# A minibinder at the strand edges of a DUF91 domain

The starting design is a 76-residue minibinder that lies with its third strand and first helix against a DUF91 domain-containing protein from Eubacteriales.

Target sequence: MICGKLEACVKRTIKGQSPDKCDNRKENCIEFSDTRMYVKCEEKKKKYILENTMGKHVVSYRMDGGIVHVDAKVPEGVAKCDYLYVIDTDKPTAVLTELKGVDVAKAIQQIDSTLMLFSGFFRKCSKVYGRIIVASAVPKLNASPAYVKLQNKLRNSYRGNLKVASIQLIERDTDLPVVK

Starting binder sequence: GFIEVEIKERDNGIVEIEVEIENDENGDFYMYAEFSKGDDDEDVLDEFLEILEEIYDDENKEELEEIKKAIRKAIN

Computed backbone of the complex, before any changes:
């Protein structure tokens, strides 16, 4: 079962309240919730760093193994993004981050699936950004229909953008709208 | 082969590296990364450059080495 309480959880957590008891409290969905300067995830020499230069409250959610219940069977082929960062702007700003070895196509699918699964939350965000970091060179993506479709979706429906990087991406919160 | 690199430094010390690679045998590839200038993460930079070397089937190794030097200089 996918968590249906994400919006309410975000609202309480951003206000500095601990999440109230929830039916799935065995699941540790929140990695951190504070105003730290460096919001980071890293796996096997793939790194994403978001610099919180405006000092906003940031909540980090684990998607796999957190929001998706370990006791519930997730159907094979249900793709989900690994990391969700929520920044406490007037309306929340969301960053969906995937760290992959070489499979950019799968990362695109995982971000797109996550947008659909939590569309009620993401549609209320001011902006939603997608970030993919891989441990390889990337075949040129301009001919990939899935890439173009996700890029257009994030831009046109979520006021954000999609970046794909090799090895490391370091960006300031104020630079999130900057496209490459 | 063909290799083209663009290096940009932002005012906050972030260095953007963009590389386009055309390889007759392996096809066309793209690499993009951002690094903090003066950062002690030399292992991360080394991994980026190893991938670049692996992809670039270079008849002109001098060109590749000059590009690697430029990238290292821009980040250090």
């Amino acid at each position: 079962m996918i968590c249906g309480k994400l919006e309410a959880c975000v609202k309480r957590t951003i206000k500095g309240q601990s999440p109230d008891k929830c039916d799935n409290r065995k699941e540790n969905c929140i990695e951190f919730s504070d105003t730290r300067m460096y919001v980071k995830c890293e796996e096997k020499k793939k790194k994403y760093i978001l610099e919180n230069t405006m000092g906003k409250h940031v909540v980090s959610y684990r998607m796999d193994g957190g929001i998706v219940h370990v006791d519930a069977k997730v159907p094979e082929g249900v793709a989900k993004c690994d990391y969700l960062y929520v920044i406490d702007t007037d309306k929340p700003t969301a960053v969906l981050t995937e760290l992959k070895g070489v499979d950019v196509a799968k990362a695109i699918q995982q971000i797109d699936s996550t947008l659909m699964l939590f569309s009620g939350f993401f549609r209320k965000c001011s902006k939603v950004y997608g970030r993919i970091i891989v441990a390889s060179a990337v075949p040129k993506l301009n001919a990939s229909p899935a890439y173009v479709k996700l890029q257009n979706k994030l831009r046109n429906s979520y006021r954000g953008n999609l970046k794909v990087a090799s090895i490391q991406l370091i960006e300031r919160d104020t630079d999130l709208p900057v496209v490459k | 082969g063909f290799i083209e690199v663009e290096i940009k430094e932002r005012d906050n010390g972030i260095v953007e590296i963009e590389v386009e690679i055309e390889n007759d045998e392996n096809g066309d590839f793209y690499m993009y990364a951002e690094f903090s200038k003066g950062d002690d993460d030399e292992d991360v930079l080394d991994e980026f450059l190893e991938i670049l070397e692996e992809i670039y089937d270079d008849e002109n190794k001098e060109e590749l080495e000059e590009i690697k030097k430029a990238i290292r200089k821009a980040i250090n």

Binder Tyr30, Tyr32 and Glu34, on the third strand, form backbone hydrogen bonds with target Val138, Ser166 and Gln168, respectively. The first helix covers target Ala137 and Ile167, and salt bridges line the rim. Nothing here is measured: the structures are predicted, and every effect on binding is computed from the modelled interface.

Each design modifies the running best, initially the starting design. Edited positions always belong to the binder.

## The first helix and its neighbouring strand

The first design is Phe35→Ala + Glu47→Asp. Phe35 grazes target Gln168 and Ile170, while Glu47, on the helix, lies against target Ile167 and forms a salt bridge with target Lys45. Predicted binding is about the same, and the edits are dropped. The shorter Asp47 keeps the packing but loses the bridge, which may therefore contribute little.

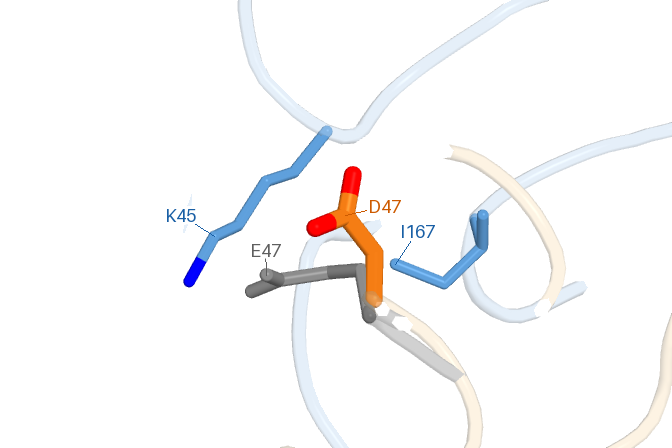
Binder Glu47→Asp beside target Lys45 and Ile167, with the old side chain gray, the new one orange and target residues blue. The close-ups each come from a single predicted structure, whose polar contacts are dashed; the text goes by what most predictions agree on, which may be fewer bonds.

Phe29→Trp + Val44→Phe changes a strand residue resting on target Ala137 and Pro139, and a helix residue touching target Gln168. The pair is predicted to boost binding and becomes the running best. Trp29 adds target Val138 to its contacts, and Phe44 reaches target Glu42, Lys45, Lys46, Lys47 and Ile167. Either larger side chain could help by burying more surface.

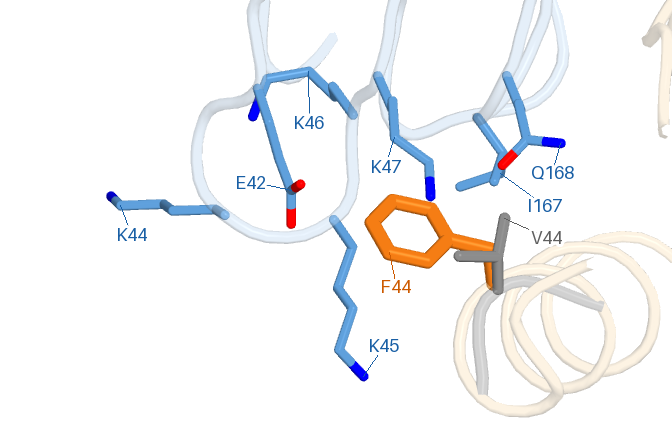
Binder Val44→Phe among target Glu42, Lys45, Lys47, Ile167 and Gln168.

Next comes Glu34→Met + Ile55→Lys. Glu34 touches target Leu169 and pairs with target Lys163, while Ile55 meets target Ala137 from the helix. This design is predicted to boost binding, and both edits carry forward. Met34 gives up the salt bridge, keeps its backbone bonds and adds target Ile170, while Lys55 retains the old contact. An uncharged residue may better suit the nonpolar neighbours of position 34, though neither edit is isolated.

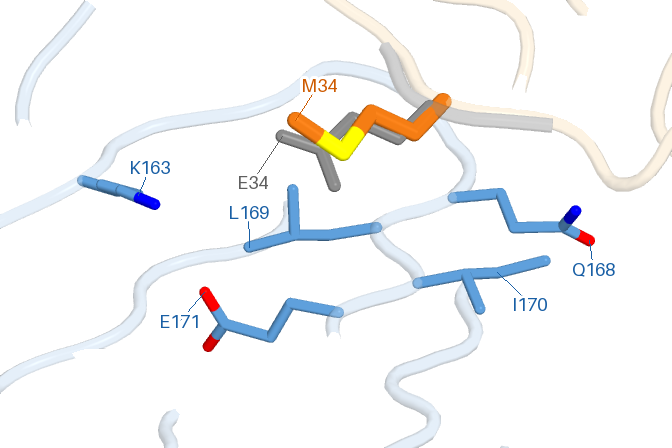
Binder Glu34→Met near target Lys163, Gln168, Leu169 and Ile170.

In Phe35→Gln + Glu47→Asp, the outgoing ring now rests on target Gln168, and the glutamate on target Lys45 and Ile167. The edits are predicted to diminish binding greatly, and the binder cannot be placed reliably. Alanine at 35 with Asp47 is tolerated in the starting design, so the cause may be glutamine itself or the changed background.

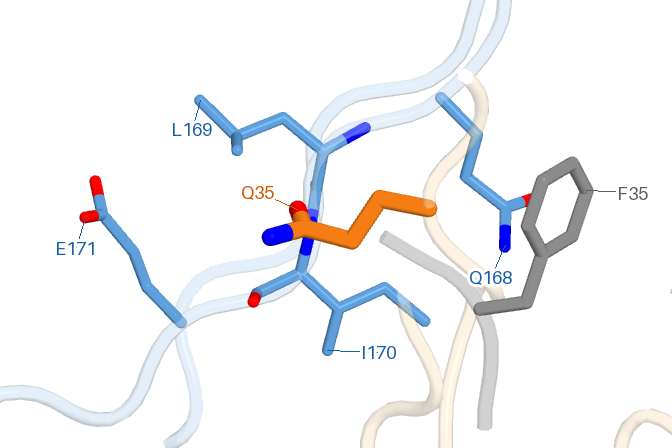
Binder Phe35→Gln, laid onto the earlier pose beside target Gln168 to Glu171.

## The middle of the paired strand

Ala33→Lys + Asp41→Asn replaces a strand residue that skims target Ser166 and Gln168 and a loop residue now only brushing target Lys47. Predicted binding diminishes sharply, with no dependable arrangement of the chains. A long, charged lysine may not fit beside the paired backbones, although losing the aspartate could also matter.

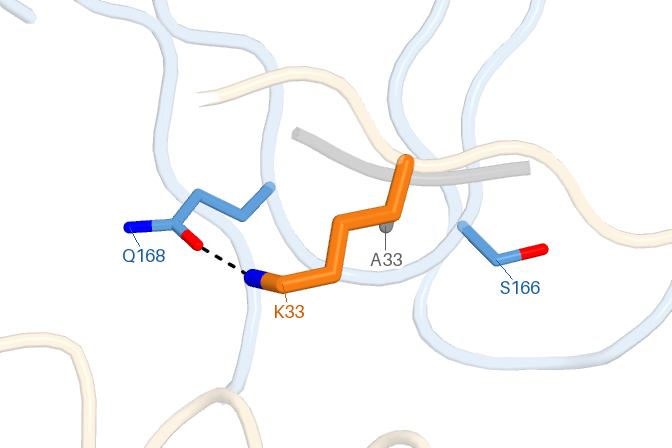
Binder Ala33→Lys beside target Ser166 and Gln168.

Trp29→Thr + Ile51→Met alters the ring covering target Ala137 to Pro139 and a helix residue on target Ser136, Ala137 and Ile167. Together they are predicted to diminish binding greatly. Met51 keeps those contacts and adds target Ser166, which binder Met31 loses, while Thr29 hardly reaches the target. Loss of the aromatic cover seems the likelier cause.

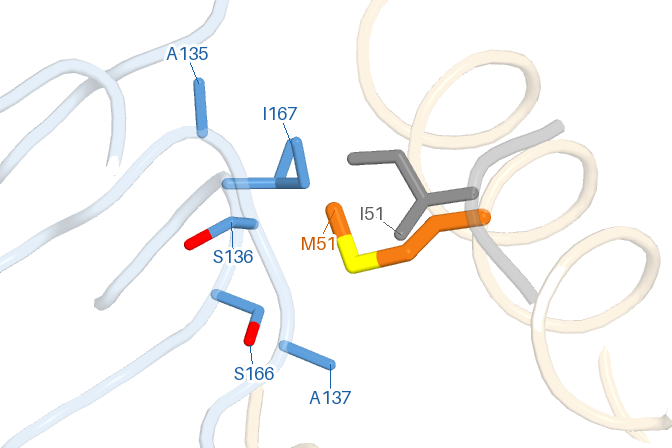
Binder Ile51→Met against target Ala135 to Ala137, Ser166 and Ile167.

Tyr30→Glu + Met31→Arg concerns a residue bonded through its backbone to target Val138 and a neighbour nestled against target Ala137 and Ser166. Modelled binding is strongly diminished. The binder shifts, Arg31 takes over the backbone bond, and binder Trp29 leaves target Ala137. A charge in the methionine's snug site plausibly upsets the strand register.

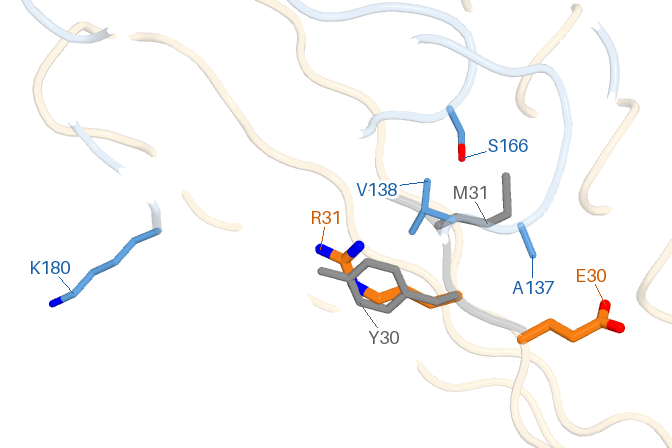
Binder Tyr30→Glu + Met31→Arg with target Ala137, Val138, Ser166 and Lys180.

## The rim and the aromatic side chains

In Asn12→Arg + Asp43→Asn + Lys55→Arg, the old residues respectively touch target Arg172, graze target Lys45 and lean on target Ala137. Predicted binding hardly moves, so the running best stands. Arg12 still meets the target arginine despite their like charges, Asn43 has no lasting contact, and Arg55 keeps its partner. These peripheral sites appear permissive.

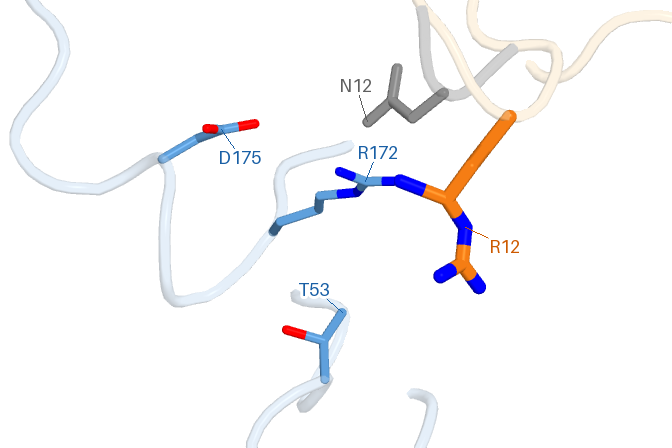
Binder Asn12→Arg near target Thr53, Arg172 and Asp175.

Ile14→Met + Tyr30→Phe edits a second-strand contact with target Ile170 and the backbone partner of target Val138. The prediction is essentially unchanged, and neither edit is kept. Both interactions persist, suggesting that the tyrosine hydroxyl is dispensable.

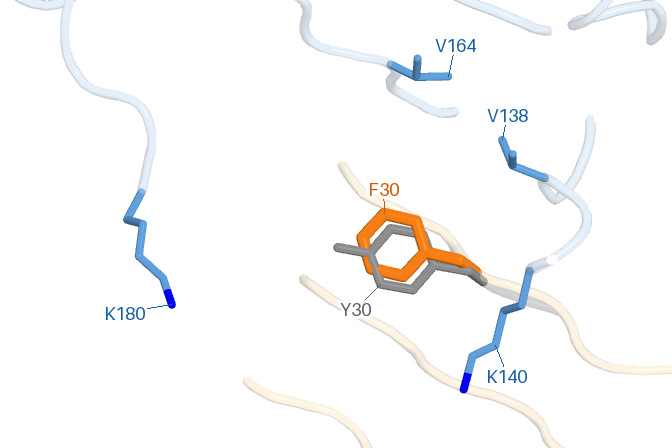
Binder Tyr30→Phe with target Val138, Lys140, Val164 and Lys180.

Tyr30→Glu + Phe35→Lys puts charges in place of the aromatic residues at target Val138 and Gln168. It is predicted to diminish binding severely and yields no trustworthy pose, so contacts cannot show which edit is responsible.

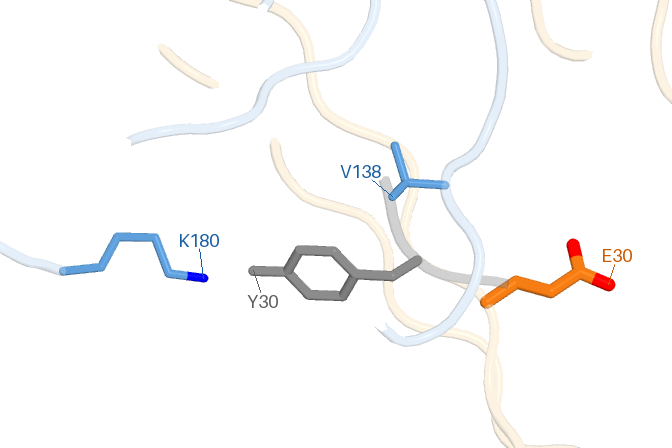
Binder Tyr30→Glu, laid onto the earlier pose near target Val138 and Lys180.

Glu18→Val + Tyr32→Ala replaces a second-strand residue just reaching target Lys180 and a ring lying on target Ala165 and Lys180. This design is predicted to diminish binding. Val18 makes no steady contact, and Ala32 keeps only the backbone bond, which suggests that the ring's packing matters.

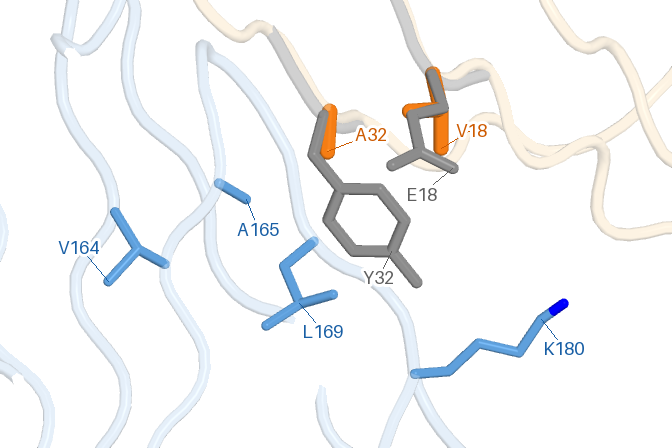
Binder Glu18→Val + Tyr32→Ala near target Val164, Ala165, Leu169 and Lys180.

Trp29→Val + Tyr32→Glu + Phe48→Asn exchanges the strand's rings at target Pro139 and Ala165, along with the helix's ring at target Ser166 and Ile167. Predicted binding diminishes greatly, and no credible complex emerges. Too much nonpolar packing is probably lost, though each edit's share is unknown.

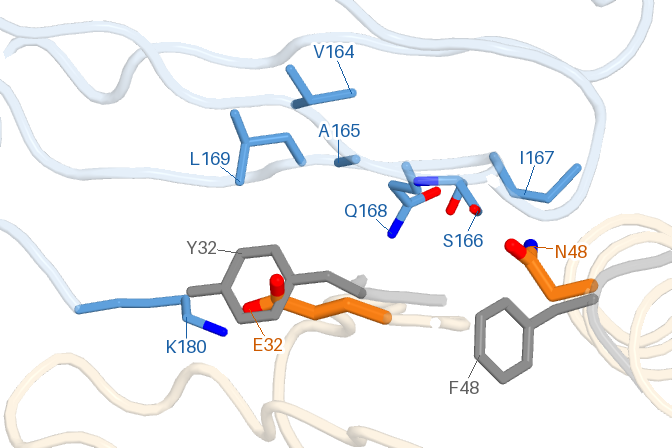
Binder Tyr32→Glu + Phe48→Asn, laid onto the earlier pose along target Val164 to Leu169 and Lys180.

Tyr32→Phe + Ser36→Asn changes the ring on target Ala165 and Lys180 and a serine lightly touching target Gln168 and Ile170. Binding is predicted to stay about level, and the running best remains. Phe32 loses the lysine contact but still covers the alanine, while Asn36 stays marginal. The ring apparently suffices without its hydroxyl.

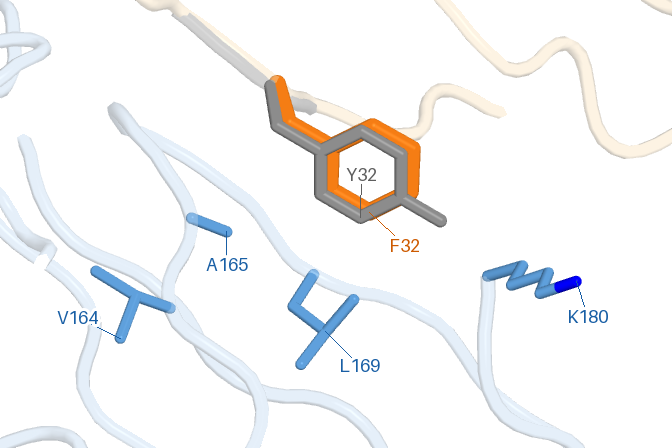
Binder Tyr32→Phe near target Val164, Ala165, Leu169 and Lys180.

## Around the target's lysines and arginine

In Asp28→Glu + Ala70→Lys, the aspartate adjoins target Lys140, whereas the second-helix alanine has no regular target partner. Computed binding is much the same, and the edits are set aside. Lys70 remains out of contact, and the longer Glu28 forms a salt bridge with target Lys140, perhaps too exposed to add much.

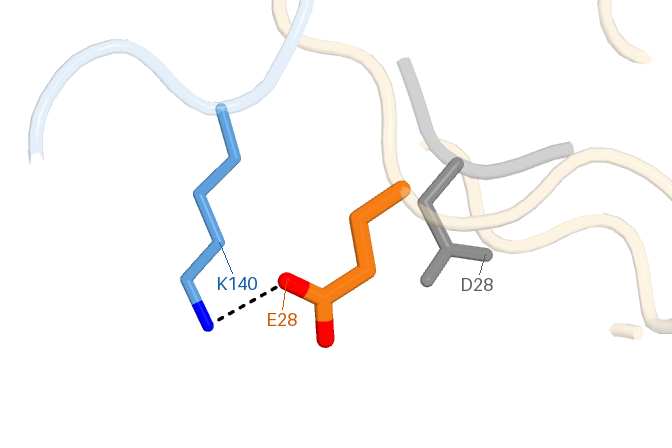
Binder Asp28→Glu beside target Lys140.

Tyr30→Glu + Tyr32→Phe + Phe44→Leu changes the backbone partners of target Val138 and Ser166, plus the helix ring spanning target Glu42, Lys45 to Lys47 and Ile167. The combination is predicted to boost binding and becomes the running best. Glu30 holds its backbone bond and lies against target Lys140, Phe32 preserves the tyrosine's contacts, and Leu44 retains target Lys45, Lys47 and Ile167. The nearby positive charge may suit Glu30, whose earlier poor results probably depend on the accompanying edits. No single edit can be credited.

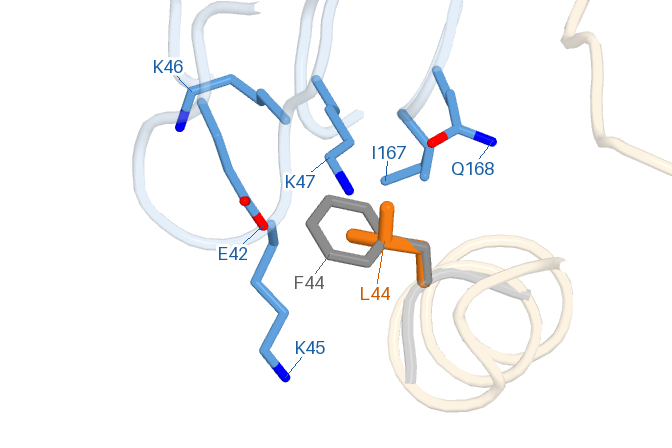
Binder Phe44→Leu among target Glu42, Lys45 to Lys47, Ile167 and Gln168.

In Asn12→Asp + Met34→Thr + Asp39→Gln, the asparagine touches target Arg172, the methionine covers target Leu169 and Ile170, and the loop aspartate has no stable partner. These edits are predicted to boost binding and are carried forward. Asp12 gains a salt bridge and a backbone hydrogen bond to target Arg172. Thr34 keeps the strand pairing and hydrogen-bonds to the backbone of target Ile170, while Gln39 stays free. Either set of new polar contacts could explain the gain.

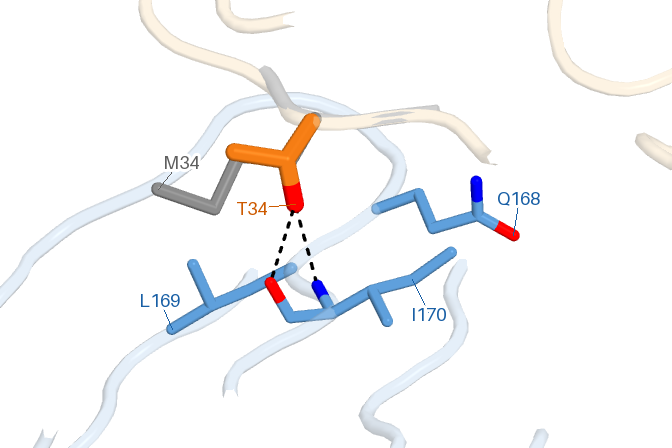
Binder Met34→Thr beside target Gln168, Leu169 and Ile170.

Asp12→Asn + Asp40→Asn + Glu47→Leu neutralises the partners of target Arg172, Gln168 and Lys45, respectively. Predicted binding is little changed, and the running best is retained. Asn12 and Leu47 pack without salt bridges, and Asn40 loses its hydrogen bond. Compensation is possible, since binder Asp11 now pairs with target Arg172 and Leu47 reaches target Ile167.

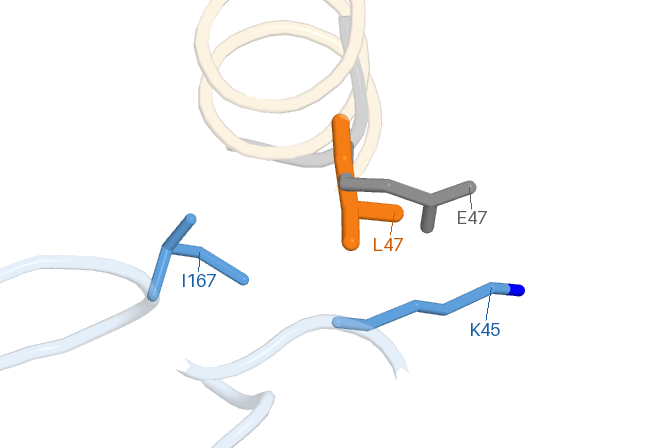
Binder Glu47→Leu beside target Lys45 and Ile167.

## The interface as a whole

The best design overall carries Asn12→Asp + Phe29→Trp + Tyr30→Glu + Tyr32→Phe + Glu34→Thr + Asp39→Gln + Val44→Leu + Ile55→Lys. Together these are predicted to boost binding greatly over the start, with a confidently modelled interface.

Final binder sequence: GFIEVEIKERDDGIVEIEVEIENDENGDWEMFATFSKGQDDEDLLDEFLEILEEKYDDENKEELEEIKKAIRKAIN

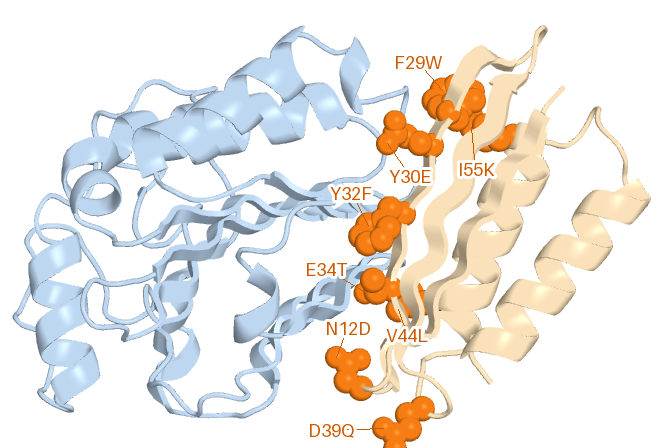
The whole final complex, with the target pale blue, the binder pale orange and side chains that differ from the start as orange spheres.

The predictions favor a binder whose positions 30, 32 and 34 pair through the backbone with target Val138, Ser166 and Gln168, surrounded by nonpolar packing. On the binder, that means a large aromatic at 29, a ring at 32, and Met31, Phe48 and Ile51 over the patch formed by target Ala137, Ser166 and Ile167. Leucine or phenylalanine at 44, threonine or methionine at 34, and glutamate at 30 appear in favored combinations, though none is tested alone. Acidic residues suit the target's basic rim, but individual salt bridges seem replaceable.

The predictions argue against small side chains at binder positions 29 and 32. They also disfavor designs with a positive charge at 31 or 33, or glutamine or lysine at 35, although each of these is seen only alongside another edit.